# Side-chain changes in a helical minibinder against GreA

Target, transcription elongation factor GreA from Eubacteriales: MAKEYKMTQEKLEALKQELYYLRTERADEVNNKLKEARSFGDLSENSEYDEAKNEQGKLYSRIHELDNILENAVIVSESELPTDRVGVGSRVLLQYGDDEPEWVLVVGSQEADPWAGKISDESPLGRAIMDGKPGQTVSFLSPAGVQECTILEIQ

Starting binder, 69 residues: SEEESRDERDERRIRELRARVAELLEERGIEDPEVRAEIRRMERRALADLDNEEAVEAFEEIIEIVERR

The two are predicted to dock like this:
Amino acid sequence: MAKEYKMTQEKLEALKQELYYLRTERADEVNNKLKEARSFGDLSENSEYDEAKNEQGKLYSRIHELDNILENAVIVSESELPTDRVGVGSRVLLQYGDDEPEWVLVVGSQEADPWAGKISDESPLGRAIMDGKPGQTVSFLSPAGVQECTILEIQ
Amino acid sequence: SEEESRDERDERRIRELRARVAELLEERGIEDPEVRAEIRRMERRALADLDNEEAVEAFEEIIEIVERR
């Protein structure tokens, strides 16, 4: 079963630019390194050749990964999201007990950054609030036990 | 006895570090509700979306922040 990669349009375009760079400029750089390494005829050049081959392997591995991500990308736009249910792209105001509420942004796993408040839709918290409504209390399992929060607002 | 998994070790470590944060707050006499709320927010984010290894690192950083106060 193919994995879906939820992302914003901005992220999709960034990945396309990376792929283009890898297939053009980066590929040329690696191929030139291989060509130069092969022109030397002694044992010291085997390590340079080995390093260039390692770079080539990483290059092709990343290209393959990007091809798969882009082939299975699903675009989510904030402007199309309803404000009555949490979805990918939603900005959600969460309350933890008596603490001050805090805003989080629900994003795809490729964009997650919990310290910046960008919570993956596949995380325990993200799964718990997904499809949730304002006023709803959710719970999720964390390494420190069950945590609870209340959805106050969805933008 | 059976060997503890990496995840079980990390979970135990997280509980220890969380207890250490609470202990430090008392030792340092940090009672300012805004500061305590900030610490709780950091703890929540460490627990919400980080894998266990990343959460351990995050709690170690929280301890360092409390120690500087």

The site examined on the target comprised Y96, D99 and E102, the loop residues P114 and W115, the stretch from S123 to G126, and F140, S142, P143, A144 and Q147. It thus combined acidic side chains with aromatic rings, prolines and a short run of helix.

All structures and binding changes came from a computational model that assessed predicted interfaces, and none was measured. Each variant was made from the best design up to that point, called the reference, and was compared with it. The first reference was the starting binder, which the model could not place reliably on the target.

## Helices 1 and 2 of the binder

The first variant combined M42V and R44V, both in helix 2, and the predicted result was a setback. Neither it nor the reference had a dependable position on the target, so contacts could not explain the difference. Valine is less favorable in a helix than methionine or arginine, which may have contributed, but the two mutations were not separated. Both were discarded.

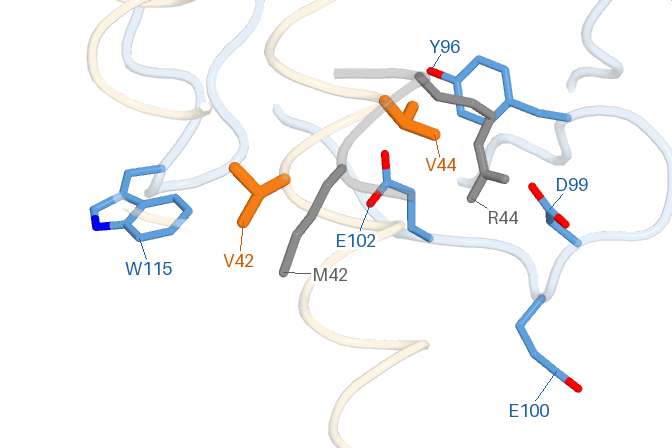
Binder mutations M42V and R44V with target Y96, D99, E100, E102 and W115, showing the old side chains in gray, the new ones in orange and the target's residues in blue. Throughout, dashed lines are the polar contacts of just the one model drawn; a bond that most other predictions lack is treated as absent in the text.

According to the model, A48G in helix 2 likely enhanced binding. The binder now took up a defined position, with G48 in light contact with target S123, P124, L125 and F140. Glycine usually costs a helix some stability, but removing the alanine methyl group probably let the backbone come closer to this surface. The variant became the reference.

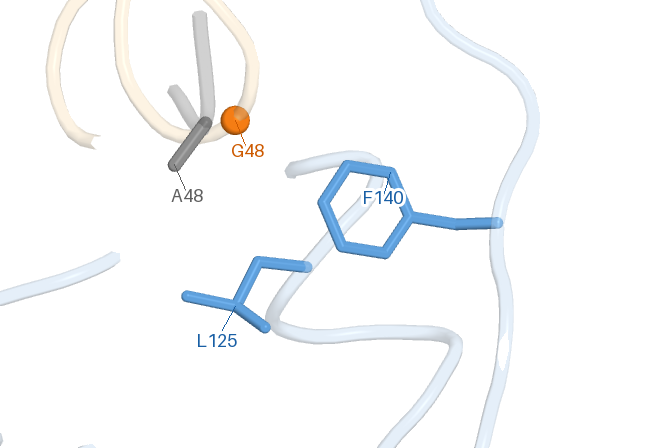
Binder mutation A48G with target L125 and F140.

With R13M in helix 1, predicted binding held steady. Neither arginine nor methionine made a consistent contact with the target, so exchanging a positive charge for a nonpolar chain had little at the interface to act on. R13 was retained.

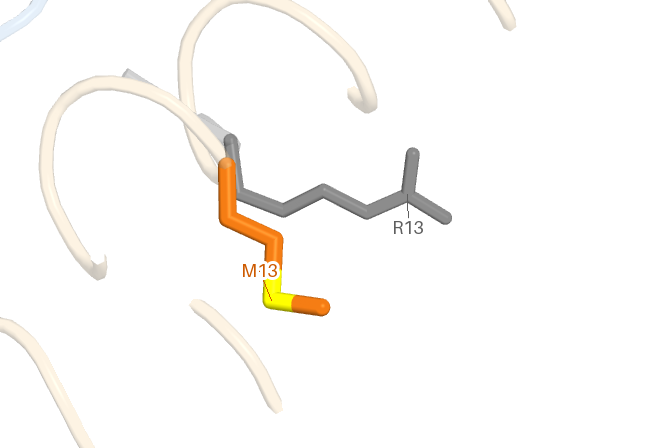
Binder mutation R13M, with no target residue close enough to be drawn.

E11A, also in helix 1, moved the computed affinity up. The glutamate had rested against target P143, whereas alanine only grazed it, so added contact was not the explanation. A proline ring offers a carboxylate no charged partner, and removing that charge may have helped, as may alanine's preference for helices. A11 was carried forward.

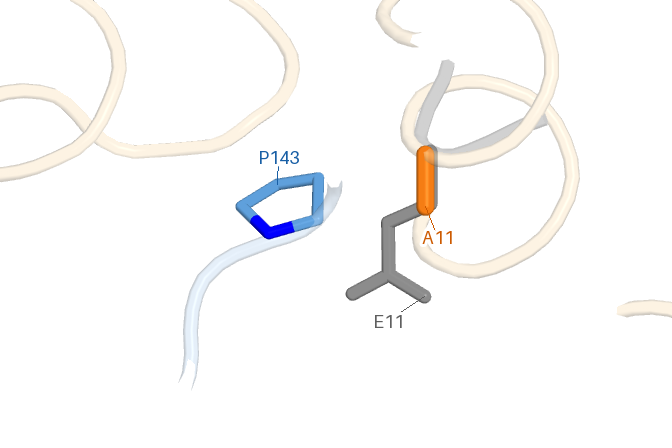
Binder mutation E11A with target P143.

## The surfaces around target P114 and P143

The binder with M42R and D49G, both in helix 2, was a stronger predicted hit than the reference. At position 42, arginine lay against target W115 as methionine had done. D49 had pressed against target P114 and I119, while G49 made only light contact with P114 and S123. Removing an acid from nonpolar surroundings could have been favorable, and so could placing a positive charge beside a tryptophan ring. Neither mutation was tested alone, so the credit could not be divided, and both entered the reference.

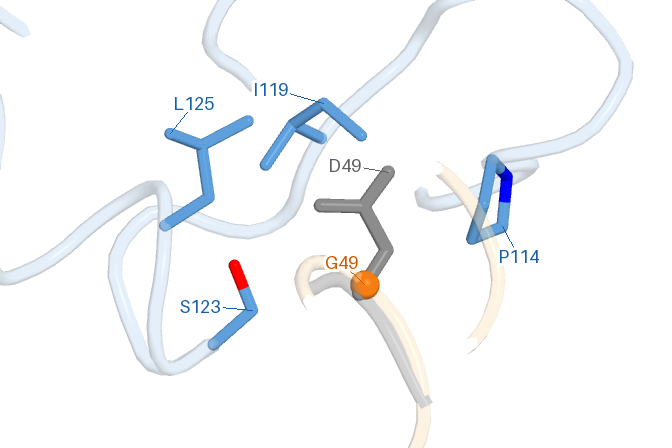
Binder mutation D49G with target P114, I119, S123 and L125.

N52L in helix 3 appeared to make no real difference to predicted binding. Leucine made fuller contact with target P143 than asparagine had, but binder R15 lost its hydrogen bond to the backbone of that same proline. The two effects may have offset each other. N52 was kept.

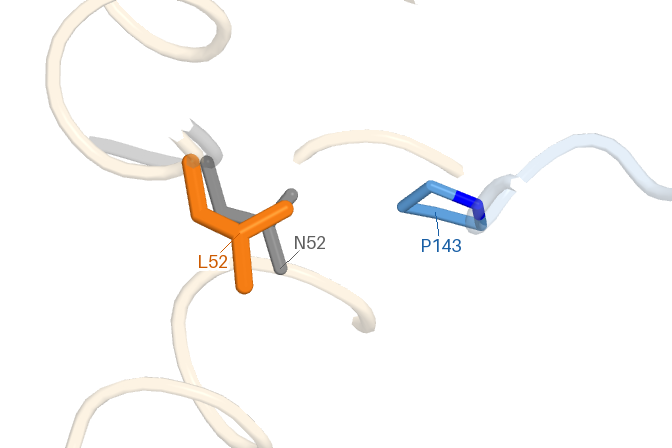
Binder mutation N52L with target P143.

For I14L in helix 1, the predicted result was a large setback. Both side chains lay against target P143, and the contacts did not account for the drop. Isoleucine and leucine have the same size but branch at different carbons, so the position may depend on exact shape, either at the interface or within the binder's own fold. I14 remained.

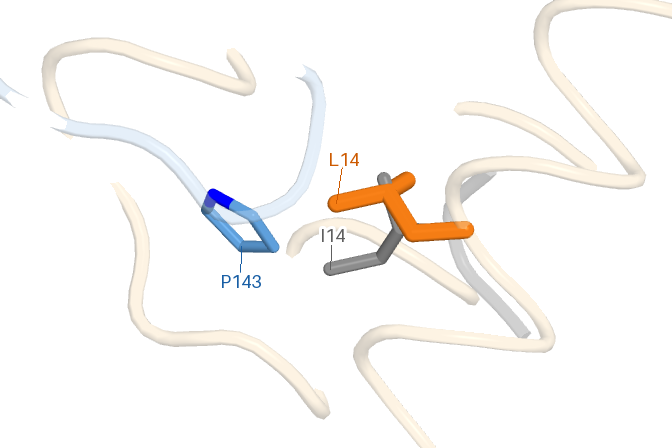
Binder mutation I14L with target P143.

The model indicated that G49K in helix 2 likely diminished binding greatly. Glycine had sat lightly against target P114 and S123, whereas the lysine variant could no longer be placed with confidence. Aspartate had been accommodated here earlier, so the position could take some side chain, but lysine was probably too long or unsuitably charged for this close approach. The reference kept G49.

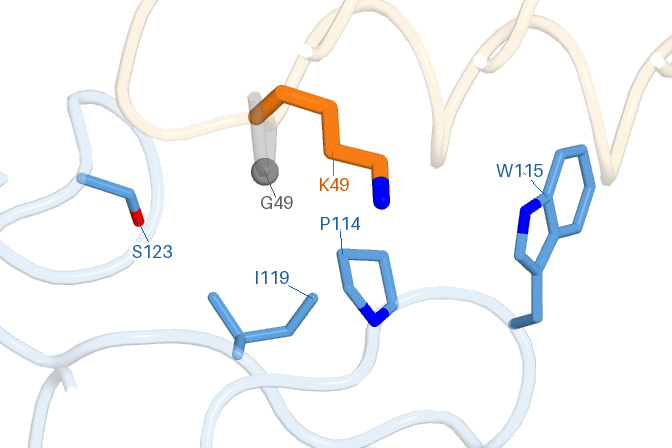
Binder mutation G49K with target P114, W115, I119 and S123.

With L50F, in the loop after helix 2, predicted binding improved. Leucine had contacted target P114 alone, while phenylalanine reached both P114 and W115. Elsewhere in the binder, E61 gained a hydrogen bond to W115 and I62 settled against it. A flat aromatic ring suits proline and tryptophan surfaces, and the wider coverage probably seated this part of the binder better. The variant became the reference.

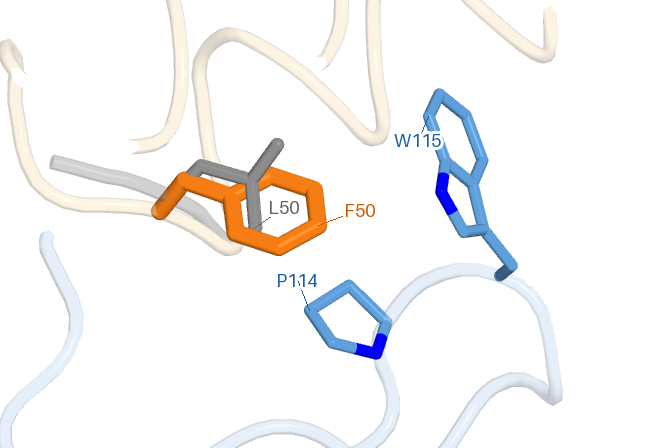
Binder mutation L50F with target P114 and W115.

## Helix 2 along the acidic patch and target L125

R40D in helix 2 moved the computed affinity down. R40 had formed a salt bridge with target D99, whereas the shorter aspartate made no lasting contact. The reversal removed an attraction and added negative charge to a face directed toward an acidic patch, which probably explained the loss. R40 was retained.

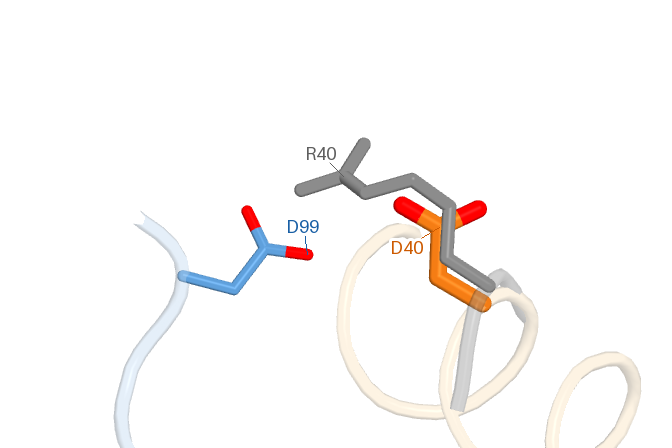
Binder mutation R40D with target D99.

The binder with G48V was a far weaker predicted hit than the reference. By this stage, the backbone of G48 was hydrogen-bonded to target S123 and to the backbone of L125. Valine made nonpolar contact with L125 and F140 but lost those bonds. The disturbance spread: binder R45 lost its hydrogen bond to the P114 backbone, R15 left P143, and L47 shifted from S142 to P143. The branched side chain apparently held the helix away from the target, and G48 was kept.

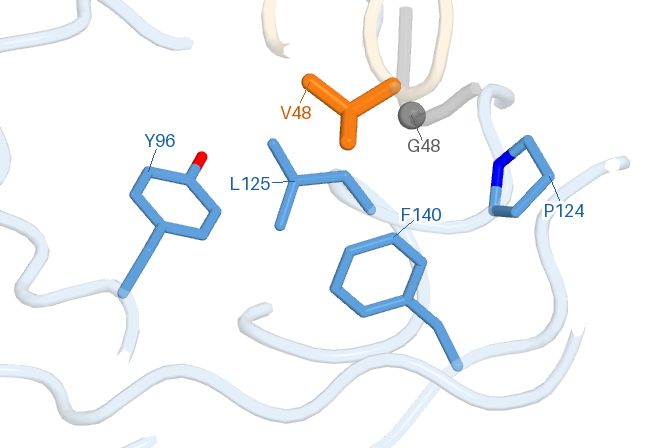
Binder mutation G48V with target Y96, P124, L125 and F140.

R44T in helix 2 amounted to a large loss in predicted binding. Arginine had lain against target Y96 while forming salt bridges with D99 and E102. Threonine preserved the Y96 contact but, being short and neutral, could not engage the acids. This suggested that the charged end of R44 supplied much of its value, and the mutation was rejected.

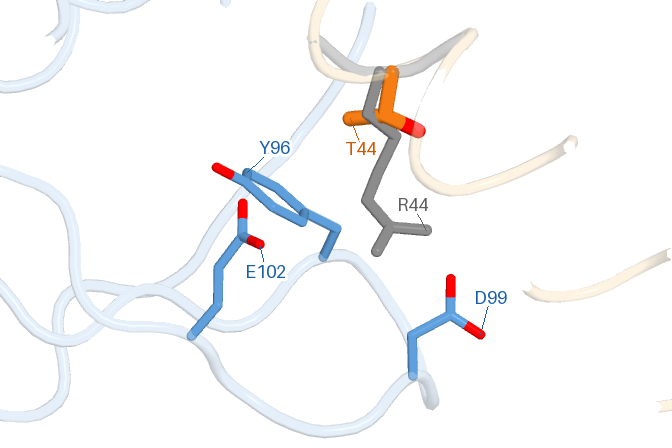
Binder mutation R44T with target Y96, D99 and E102.

For R40A combined with G48A, the predicted result was a large setback. A40 lost the salt bridge to target D99. A48 kept the backbone hydrogen bond with L125 and touched L125 and F140, but it lost the bond to S123. Binder R45 also gave up its hydrogen bond to P114 and its contact with W115, while L47 gained contact with P143. Earlier variants had favored both R40 and G48, so each mutation may have contributed. Neither was carried forward.

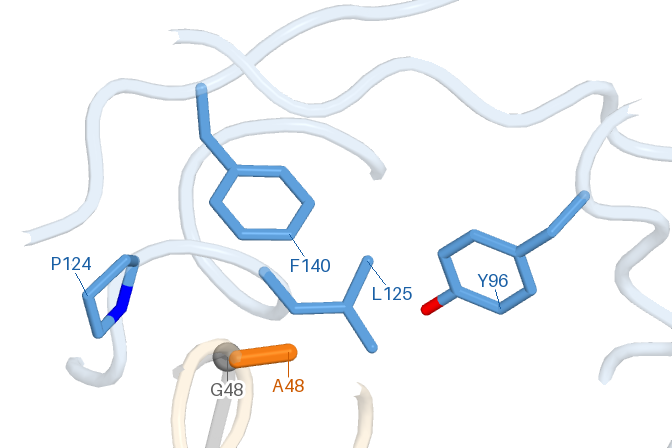
Binder mutation G48A with target Y96, P124, L125 and F140.

In the model, R44Y likely diminished binding. Tyrosine kept the contact with target Y96, extended across L125, F140, Q147, E148 and C149, and hydrogen-bonded to the backbone of E148 and C149. However, the salt bridges with D99 and E102 were gone. The broader footprint may explain why the decline was smaller than with threonine, but it apparently did not replace the charge pairing. R44 stayed.

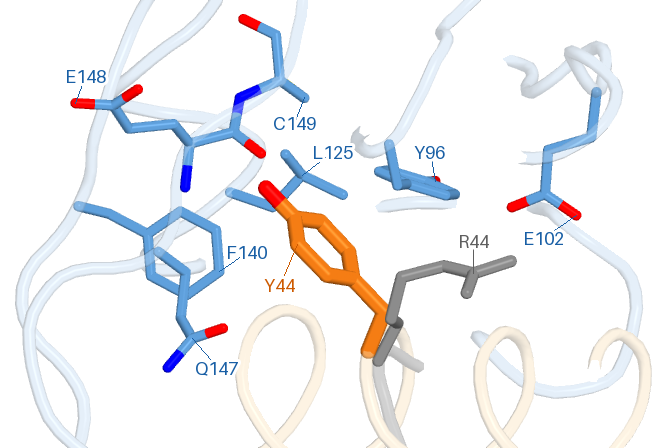
Binder mutation R44Y with target Y96, E102, L125, F140 and Q147 to C149.

With R44K, predicted binding worsened. Lysine reproduced the contact with target Y96 and the salt bridges with D99 and E102, while at P143 binder N52 gained contact and R15 lost it. These changes did not clearly explain the result. Arginine's flat guanidinium group may span the acids with better geometry than a lysine amine, in which case charge alone was insufficient. The reference was unchanged.

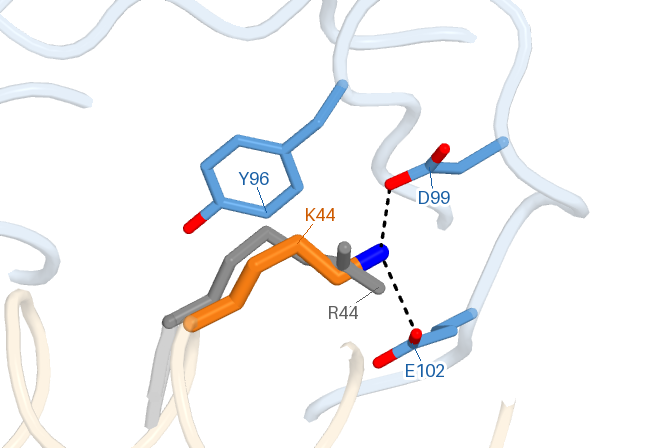
Binder mutation R44K with target Y96, D99 and E102.

## The target's P114–W115 loop

F50S, in the binder's loop, moved the computed affinity sharply down. Serine exchanged the phenylalanine's contacts with target P114 and W115 for a hydrogen bond to S120. Binder G48 lost its backbone bond with L125, E61 lost its bond to W115, and L47 moved from S142 to P143. A new hydrogen bond from binder R18 to the A144 backbone did not compensate. The aromatic ring therefore seemed to help position neighboring parts of the interface, and F50 was retained.

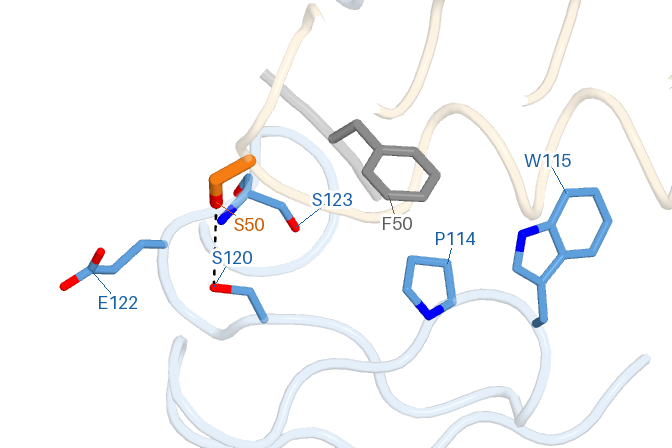
Binder mutation F50S with target P114, W115, S120, E122 and S123.

The binder with R44K and F50Y was a far weaker predicted hit than the reference. K44 kept its contact with target Y96 and its salt bridge with D99, but no longer paired with E102. Y50 lay against P114 without reaching W115, and binder R45 lost its hydrogen bond to the P114 backbone. Because R44K alone had caused a smaller decline, the tyrosine probably added to the loss, perhaps because its hydroxyl group fitted this nonpolar spot poorly. Both mutations were discarded.

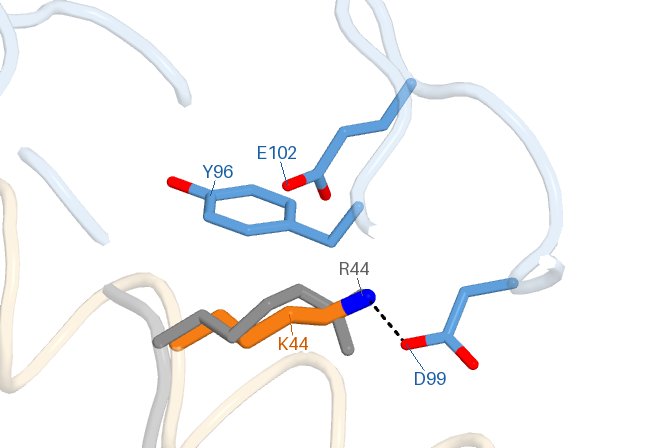
Binder mutation R44K with target Y96, D99 and E102.

R45E in helix 2 amounted to a large loss in predicted binding. R45 had formed a salt bridge with target E102, hydrogen-bonded to the backbone of P114 and W115, and rested against W115. Glutamate kept only the W115 contact and brought a negative charge close to E102. Repulsion between the acids was a plausible cause, and the mutation was not kept.

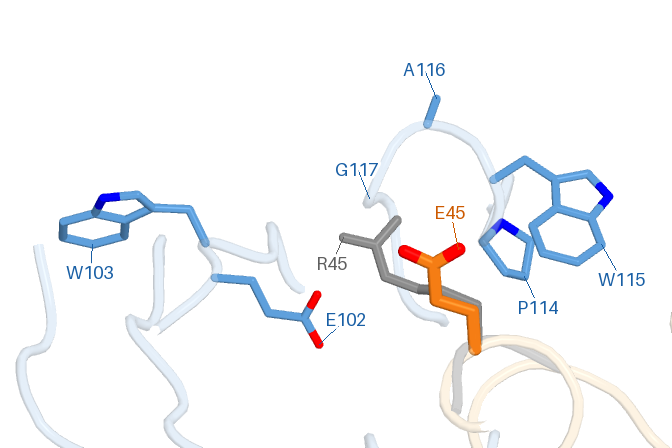
Binder mutation R45E with target E102, W103 and P114 to G117.

For R45I, the predicted result was an improvement. Isoleucine gave up the salt bridge with target E102 and the backbone hydrogen bonds, and instead fitted against both P114 and W115. Binder R44 gained closer contact with D99, although E61 and I62 lost their interactions with W115. Nonpolar contact with the loop apparently outweighed these losses. Since the arginine's polar bonds proved dispensable, R45E had probably suffered from the acid it introduced more than from the bonds it removed. The variant became the reference.

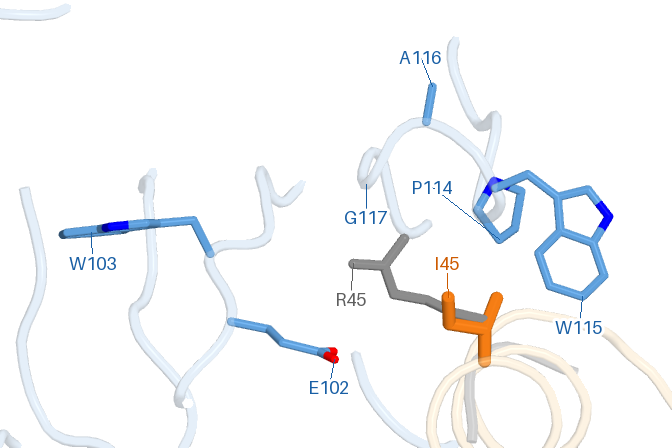
Binder mutation R45I with target E102, W103 and P114 to G117.

## The resulting interface

The best design overall carried E11A, M42R, R45I, A48G, D49G and L50F. It was predicted to bind far better than the starting binder, and its interface was modelled with confidence.

Final binder: SEEESRDERDARRIRELRARVAELLEERGIEDPEVRAEIRRRERIALGGFDNEEAVEAFEEIIEIVERR

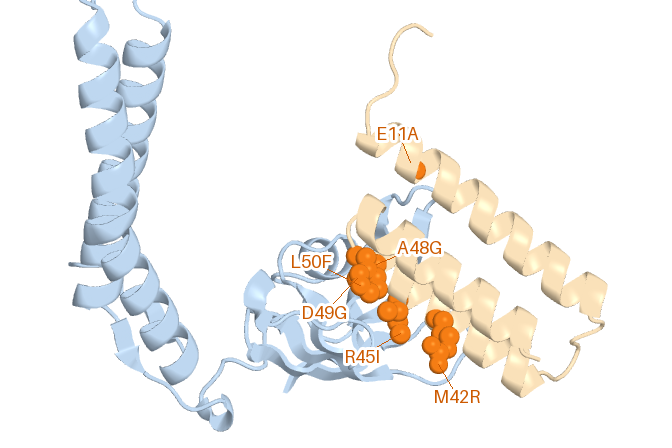
The whole final complex, with the target in pale blue, the binder in pale orange and the side chains that differ from the start as orange spheres.

Helix 2 carried most of the interface. Toward the target's acidic patch, the predictions favored arginine at binder position 40, paired with D99, and at position 44, which lay against Y96 and paired with D99 and E102. Binder R41 also contacted E102. At position 44, neither lysine's charge nor tyrosine's wider contact matched arginine.

At the target's P114–W115 loop, the predictions favored nonpolar side chains, specifically isoleucine at binder position 45 and phenylalanine at 50, with R42 and A58 also resting against W115. Near target S123 and L125 they favored glycine at 48, whose backbone made the hydrogen bonds. Glycine also served at 49, although its benefit over aspartate was seen only together with M42R. Along target S142 to Q147, binder A11, I14 and R15 met P143, R18 met A144, and L47 lay against S142, A144 and Q147. Here alanine was preferred to glutamate at 11, and isoleucine to leucine at 14.

The predictions argued against acids at binder positions 40 and 45, a side chain at 48, lysine at 49, and serine or probably tyrosine at 50. Overall, they favored a helix that approaches L125 closely through glycine, with arginines reaching the acidic patch and well-fitted nonpolar groups covering P114 and W115.